# Changing a nanobody against UPF0235 protein SAE02_22440

The target was UPF0235 protein SAE02_22440 from Alphaproteobacteria: MPFKPVADGVRIAVRLTPKASRNAIAGIASSGQGETVLKVMVTAVPEAGKANEALIKLLAKEWGIAKSSISLVAGATDRNKIVHVAGDAADLMARLSHGGVIRTDT

The starting nanobody, numbered sequentially, was: QVQLVESGGGLVQAGGSLRLSCAASERISRFVDMGWFRQAPGKEREFVAAIVLALGYTDYADSVKGRFTISRDNNKNTISLQMNSLKPEDTAVYYCAAAKEDVFFYRASWFDHWGQGTQVTVSS

A model of the two together, with the target as the first chain:
Amino acid sequence: MPFKPVADGVRIAVRLTPKASRNAIAGIASSGQGETVLKVMVTAVPEAGKANEALIKLLAKEWGIAKSSISLVAGATDRNKIVHVAGDAADLMARLSHGGVIRTDT
Amino acid sequence: QVQLVESGGGLVQAGGSLRLSCAASERISRFVDMGWFRQAPGKEREFVAAIVLALGYTDYADSVKGRFTISRDNNKNTISLQMNSLKPEDTAVYYCAAAKEDVFFYRASWFDHWGQGTQVTVSS
């Protein structure tokens, strides 16, 4: 699972594809060794932090949370990133699972 | 210096159970993540189970889900691994590991402190 609860929120493993045809959460993929990542596409270019800004904007929109609660904690210049979402870990884990990133009917 | 000491390993028949314990030389509340890894002869060390100590959140390798349970005991300053329905492929040296910062991927290189290991052997 690409989500991990921490004391002050949730950490998310993200593989970001910049210069994509659309802004979208593309699903969950295996990164090998039992690890998973959330695949995300943004139309923004990978320059001057634009793709990172688009990623945060997209996640905030898709999850219904404030952009200010989302930050990068690793991988600012790498397509493989760790994102932090600040908040109550239990509430965020429930919201992220229910909000279409992890489908209970699959 | 942080010391982690595993116990509870041994020889067991397939289908049997064992409970491993890991005692820490400092309070486990000083760690963010603790977990168990294992290494069979000729194989790389692989993830088994982890717990986020502040939250009690647990995660498991697919090969052990439903059979193994990681737990913590703050009073005894330990984590434990209850291993049920053991199979010959569970035979390995089991290592306790701890990290003082968040680990995100359960790879051995993300953990800072390690025990010396305890042998688990499951006979057919």

All structures and binding effects described here were computed, not measured.

## Valine 52 to lysine, leucine 55 to isoleucine, phenylalanine 104 to valine

The first candidate changed the nanobody's Val52 and Leu55 in CDR2 and Phe104 in CDR3. Their contacts were unknown, since the starting design had no reliable pose. Predicted affinity decreased. The candidate could not be placed either, leaving no structural explanation.

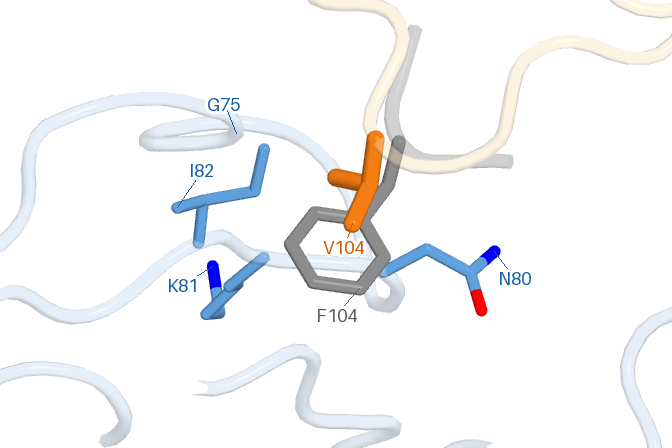
Phenylalanine 104 to valine, overlaid near target Asn80 and Ile82, with the old side chain gray, the new orange and the target blue. Here and below, any dashes link polar atoms that lie close in one sampled model; the text counts only contacts that most of the models share.

## Phenylalanine 104 to glutamate, phenylalanine 105 to histidine, tyrosine 106 to arginine

Three consecutive CDR3 aromatics became polar or charged. This candidate was inferior to the start by the score. Its pose was uncertain, though it may have lost useful hydrophobic surface.

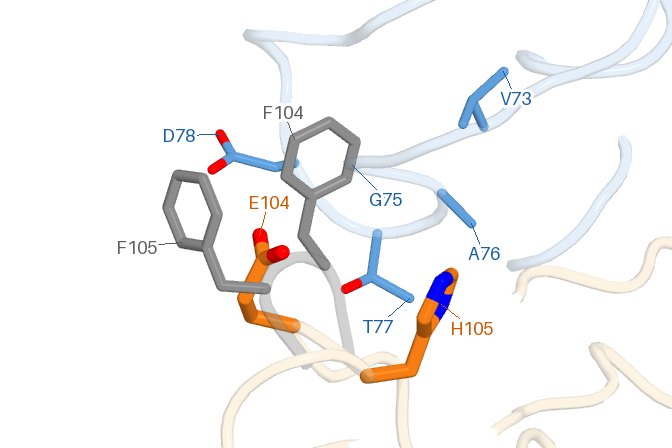
Phenylalanine 104 to glutamate and phenylalanine 105 to histidine, overlaid near target Val73 and Asp78.

## Leucine 55 to tyrosine, arginine 107 to histidine

CDR2 gained a phenol ring while CDR3 gave up an arginine. Binding was predicted to be weaker, and no dependable contacts showed why.

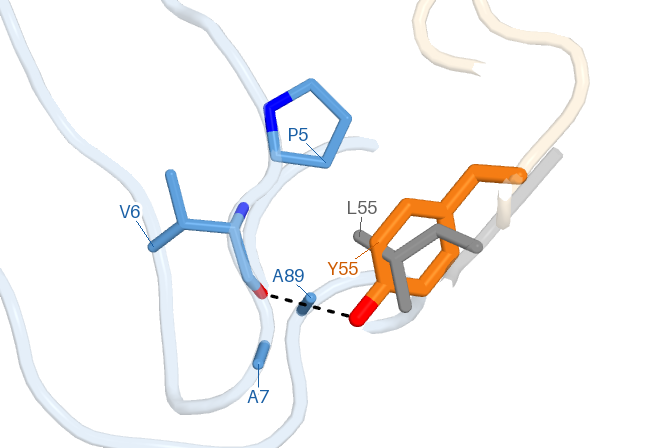
Leucine 55 to tyrosine, beside target Pro5, Val6 and Ala89.

## Valine 103 to isoleucine, phenylalanine 104 to aspartate

In CDR3, one side chain grew and its aromatic neighbour became an acid. By the model, this candidate was less likely to bind. Its placement remained unresolved.

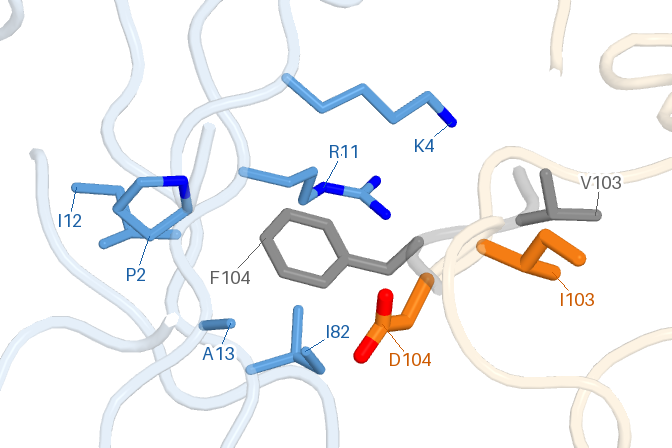
Valine 103 to isoleucine and phenylalanine 104 to aspartate, near target Lys4, Arg11 and Ile82.

## Leucine 55 to methionine, aspartate 102 to asparagine, arginine 107 to lysine

These changes made a CDR2 side chain more flexible and, in CDR3, neutralized an acid and exchanged one base for another. Predicted affinity fell, again without an interpretable pose.

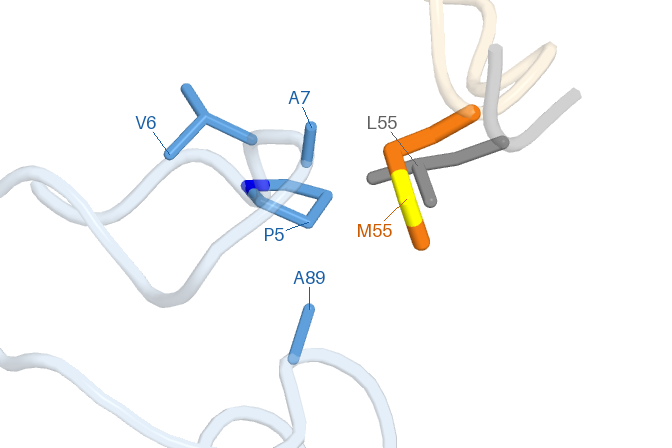
Leucine 55 to methionine, beside target Pro5, Val6 and Ala89.

## Alanine 54 to arginine, leucine 55 to phenylalanine

Two adjacent CDR2 residues of the starting design were enlarged. The candidate was predicted to bind more tightly and became the incumbent.

A credible pose now emerged, with Arg54 against target Ala7 and Phe55 against target Pro5, Val6 and Ala89. A flat, nonpolar ring plausibly suited this hydrophobic patch better than aliphatic chains or hydroxyl-bearing tyrosine, although its contribution could not be separated from the arginine's.

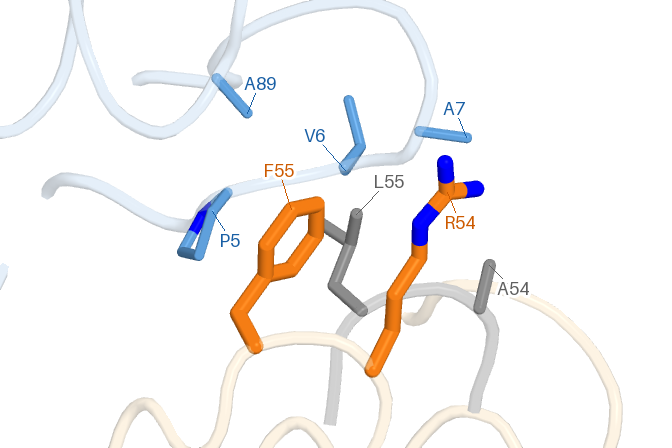
Alanine 54 to arginine and leucine 55 to phenylalanine, with target Pro5, Val6, Ala7 and Ala89.

## Leucine 53 to tryptophan, phenylalanine 55 to leucine

In CDR2, Leu53 had no persistent partner, while Phe55 covered the target's Pro5 patch. Predicted affinity decreased sharply. The pose became uncertain, perhaps because leucine covered less surface or tryptophan crowded the loop.

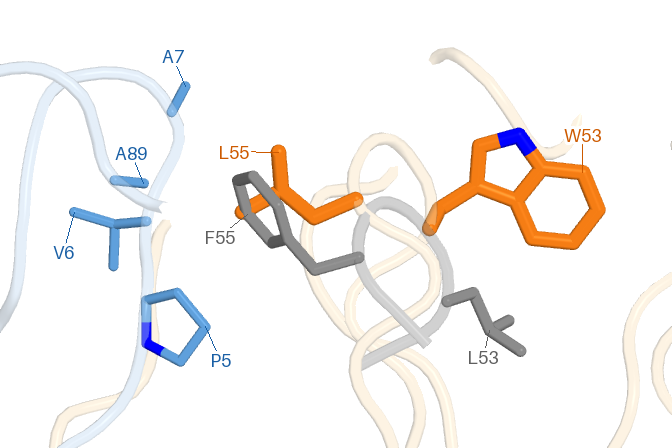
Leucine 53 to tryptophan and phenylalanine 55 to leucine, near target Pro5 and Ala89.

## Tyrosine 57 to serine, valine 103 to threonine, tyrosine 106 to asparagine

The nanobody's Tyr57 had hydrogen-bonded to the backbone of target Phe3 and touched target Pro5 and Met93. In CDR3, Tyr106 and the Val103 backbone had met target Lys4. The candidate was inferior by the score. It lacked a trustworthy pose; small polar groups probably could not replace two rings.

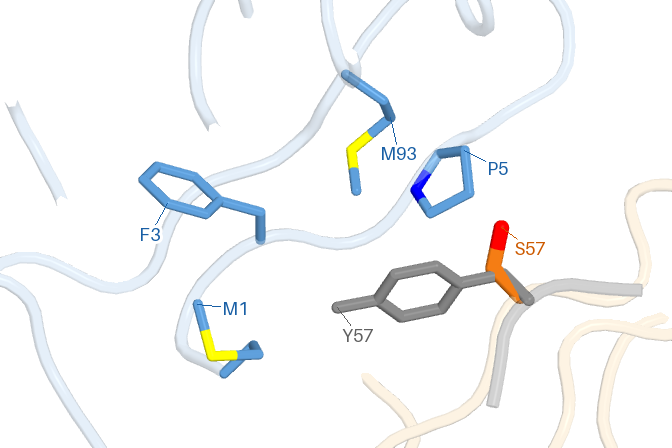
Tyrosine 57 to serine, with target Phe3, Pro5 and Met93.

## Phenylalanine 55 to arginine, phenylalanine 104 to tryptophan, phenylalanine 105 to asparagine

Besides the ring on target Pro5, this candidate replaced Phe104, which lay against target Arg11, Val73 and Ile82, and Phe105, which met target Ala13, Glu35 and Ile82. It was predicted to bind far more weakly. No clear pose survived, possibly because two largely hydrophobic contact areas were disturbed together.

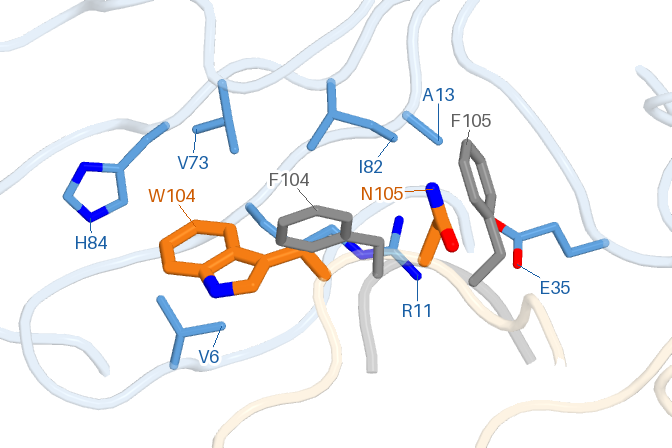
Phenylalanine 104 to tryptophan and phenylalanine 105 to asparagine, near target Ala13, Val73 and Ile82.

## Tyrosine 57 to tryptophan, phenylalanine 104 to aspartate

The ring beside target Pro5 and Met93 grew, and the one on target Val73 and Ile82 became an acid. The model made binding much less likely. The pose was unreliable, but a carboxylate would presumably be costly to bury against those aliphatic residues.

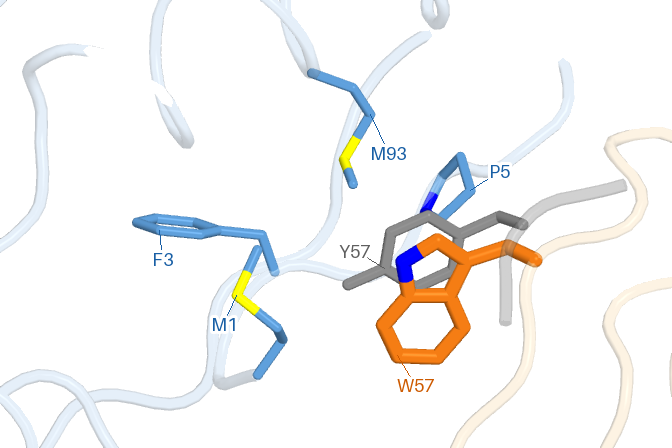
Tyrosine 57 to tryptophan, with target Phe3, Pro5 and Met93.

## Tyrosine 57 to phenylalanine, phenylalanine 105 to leucine

The nanobody gave up the hydroxyl directed at target Phe3 and the ring on target Ala13 and Ile82. Predicted affinity was essentially unchanged, and the incumbent stayed.

In a shifted pose, Phe57 still touched target Pro5 and Met93, Leu105 met target Lys4, and Phe104 left target Val73. The hydrogen bond seemed dispensable here, perhaps because both replacements could still make nonpolar contacts.

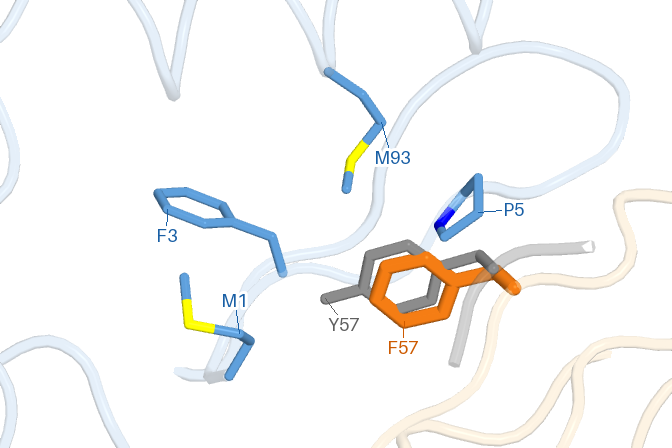
Tyrosine 57 to phenylalanine, with target Phe3, Pro5 and Met93.

## Phenylalanine 55 to leucine, tyrosine 106 to proline

The old rings had rested on the target's Pro5 patch and Lys4, respectively. The candidate was inferior by the score and could not be placed reliably. Lost packing, or proline constraining CDR3, could have been responsible.

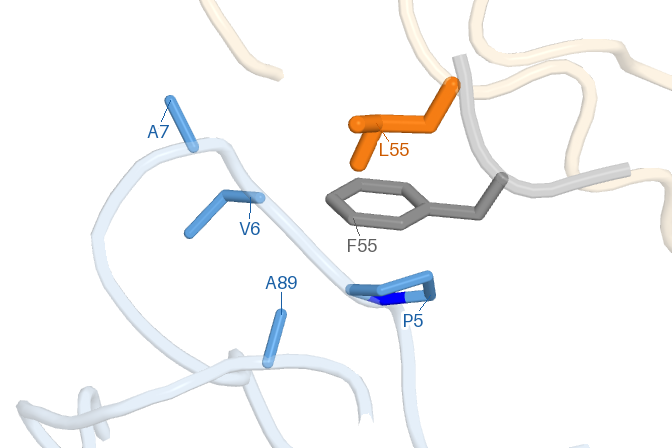
Phenylalanine 55 to leucine, beside target Pro5, Val6 and Ala89.

## Valine 103 to aspartate, phenylalanine 104 to glutamate

Acids replaced Val103, whose backbone bonded to target Lys4, and Phe104, which touched target Arg11, Val73 and Ile82. Predicted affinity dropped steeply, and the pose lost definition. Any attraction to the nearby basic residues apparently failed to repay the lost hydrophobic contact.

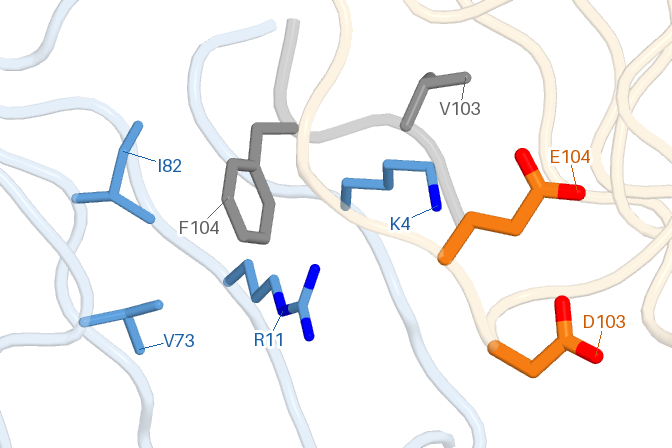
Valine 103 to aspartate and phenylalanine 104 to glutamate, overlaid on the earlier pose near target Lys4 and Arg11.

## Valine 52 to isoleucine, aspartate 59 to glutamate, valine 103 to proline

The nanobody's Val52 and Val103 had both contacted target Lys4, while Asp59 in CDR2 hydrogen-bonded to the backbone of target Met1. This candidate was superior by the score, and all three changes were carried forward.

Ile52 reached target Pro5 as well as Lys4, Glu59 added packing to its bond with target Met1, and Pro103 kept the backbone bond. In the framework, Glu46 touched target Gln33, Phe47 made a backbone hydrogen bond with it, and Ala61 met target Gly34. Tyr57 lost its bond to target Phe3. Proline may have stiffened CDR3 usefully, but no change was tested alone.

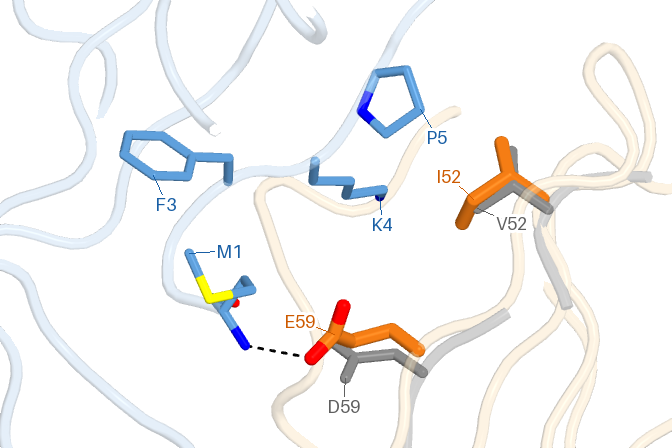
Valine 52 to isoleucine and aspartate 59 to glutamate, with target Met1, Lys4 and Pro5.

## Methionine 34 to phenylalanine, glutamate 59 to aspartate

Met34 in CDR1 had no lasting target contact, and Glu59, which reverted to aspartate, had held target Met1. The candidate was predicted to bind much more tightly and became the incumbent.

Phe34 likewise made no steady contact, and Asp59 kept both interactions with target Met1. Tyr57 regained its bond to target Phe3, while Ile52 left target Lys4 and Pro5. These contacts hardly explained so large a gain. Phe34 might have braced the loops from within, or the shorter acid might have fitted better.

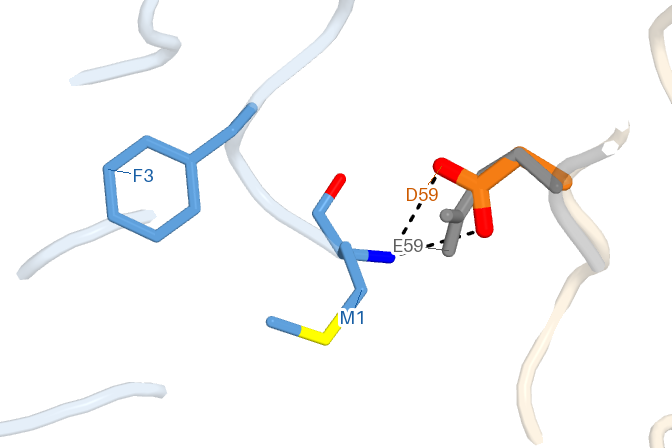
Glutamate 59 to aspartate, beside target Met1 and Phe3.

## Arginine 54 to serine, tyrosine 57 to phenylalanine, phenylalanine 104 to aspartate

Arg54 had touched target Ala7, Tyr57 had bonded to target Phe3, and Phe104 had covered target Val73 and Ile82. By the model, binding became far less likely, with no settled pose. Since Phe57 had been tolerated earlier, suspicion fell on the other two changes.

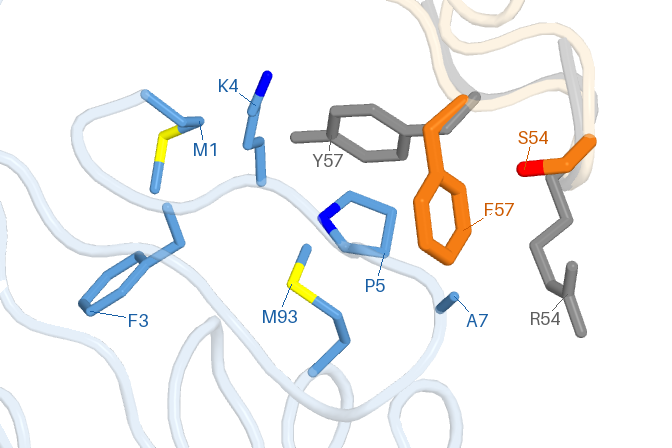
Arginine 54 to serine and tyrosine 57 to phenylalanine, overlaid on the earlier pose near target Phe3 and Ala7.

## Tyrosine 106 to glutamate, tryptophan 110 to leucine

In CDR3, Tyr106 had leaned on target Lys4 and Trp110 on target Ile82. The candidate was markedly inferior by the score. Its contacts were uncertain, but an acid near the lysine apparently could not make up for two broad rings.

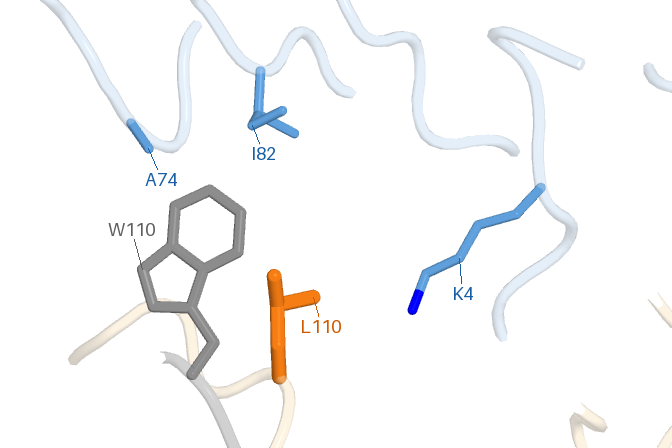
Tryptophan 110 to leucine, overlaid on the earlier pose near target Ala74 and Ile82.

## Proline 103 to isoleucine, tyrosine 106 to phenylalanine

The nanobody's Pro103 had only grazed target Lys4, while its Tyr106 lay against that residue. Predicted affinity decreased greatly, and no convincing pose remained. The old contacts did not explain this; loop rigidity or the hydroxyl may have mattered.

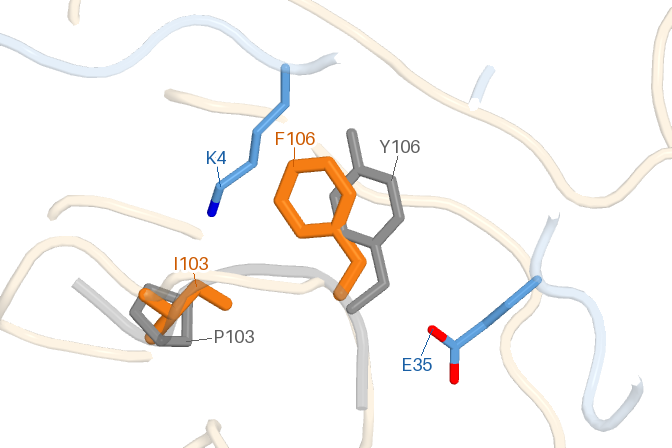
Proline 103 to isoleucine and tyrosine 106 to phenylalanine, overlaid on the earlier pose near target Lys4 and Glu35.

## Aspartate 59 to glutamate, phenylalanine 104 to serine, phenylalanine 105 to tyrosine

Asp59 had held target Met1, Phe104 had covered target Val73 and Ile82, and Phe105 had nestled among target Pro2, Phe3, Lys4, Arg11, Ile12, Ala13 and Ile82. Binding was predicted to be much weaker. The pose was doubtful; serine probably sacrificed packing, and tyrosine's hydroxyl may have fitted that enclosed site poorly.

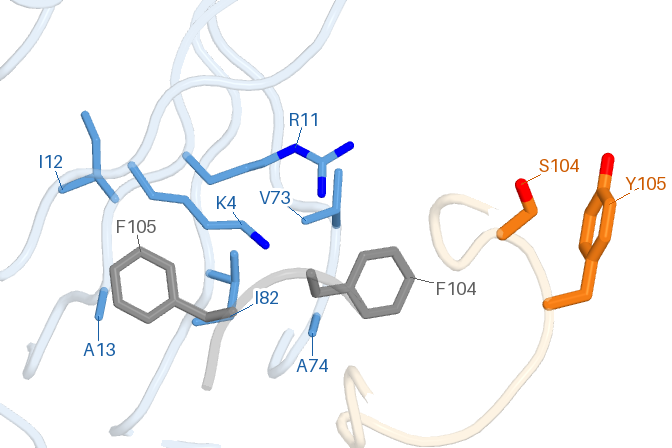
Phenylalanine 104 to serine and phenylalanine 105 to tyrosine, overlaid on the earlier pose near target Ala13, Val73 and Ile82.

## The final design and the target's preferences

The best design combined methionine 34 to phenylalanine, valine 52 to isoleucine, alanine 54 to arginine, leucine 55 to phenylalanine and valine 103 to proline. It was far superior to the start by the score, with a confidently modelled interface.

Its sequence was: QVQLVESGGGLVQAGGSLRLSCAASERISRFVDFGWFRQAPGKEREFVAAIILRFGYTDYADSVKGRFTISRDNNKNTISLQMNSLKPEDTAVYYCAAAKEDPFFYRASWFDHWGQGTQVTVSS

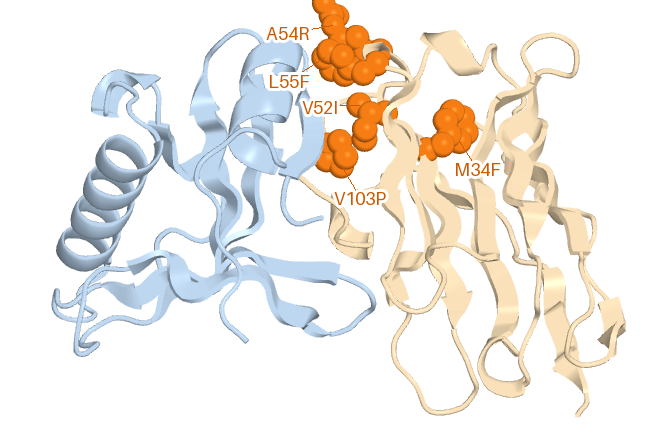
The final complex, with the target pale blue, the nanobody pale orange and side chains differing from the start as orange spheres.

The predictions favored two aromatic groups on the nanobody. In CDR2, Phe55 and Tyr57, flanked by Arg54, covered the surface around target Pro5. In CDR3, Phe104, Phe105 and Trp110 gathered around target Ile82, with Tyr106 on target Lys4.

Polar contacts completed the site. The nanobody's Asp33 and Asp102 formed salt bridges with target Lys4, Asp102 also paired with target Arg11, and Asp59 held target Met1. Framework Glu44 and the Phe47 backbone hydrogen-bonded to target Gln33. The nanobody's Phe34 and Pro103 may have helped indirectly.

Because changes always came in groups, preferences at single positions remained inferences. On that basis, the predictions favored keeping phenylalanine at nanobody positions 55 and 104, tyrosine at 106, a six-membered ring at 57 and a nonpolar side chain at 105, and avoiding charged or small polar replacements for these rings, even beside the target's basic residues.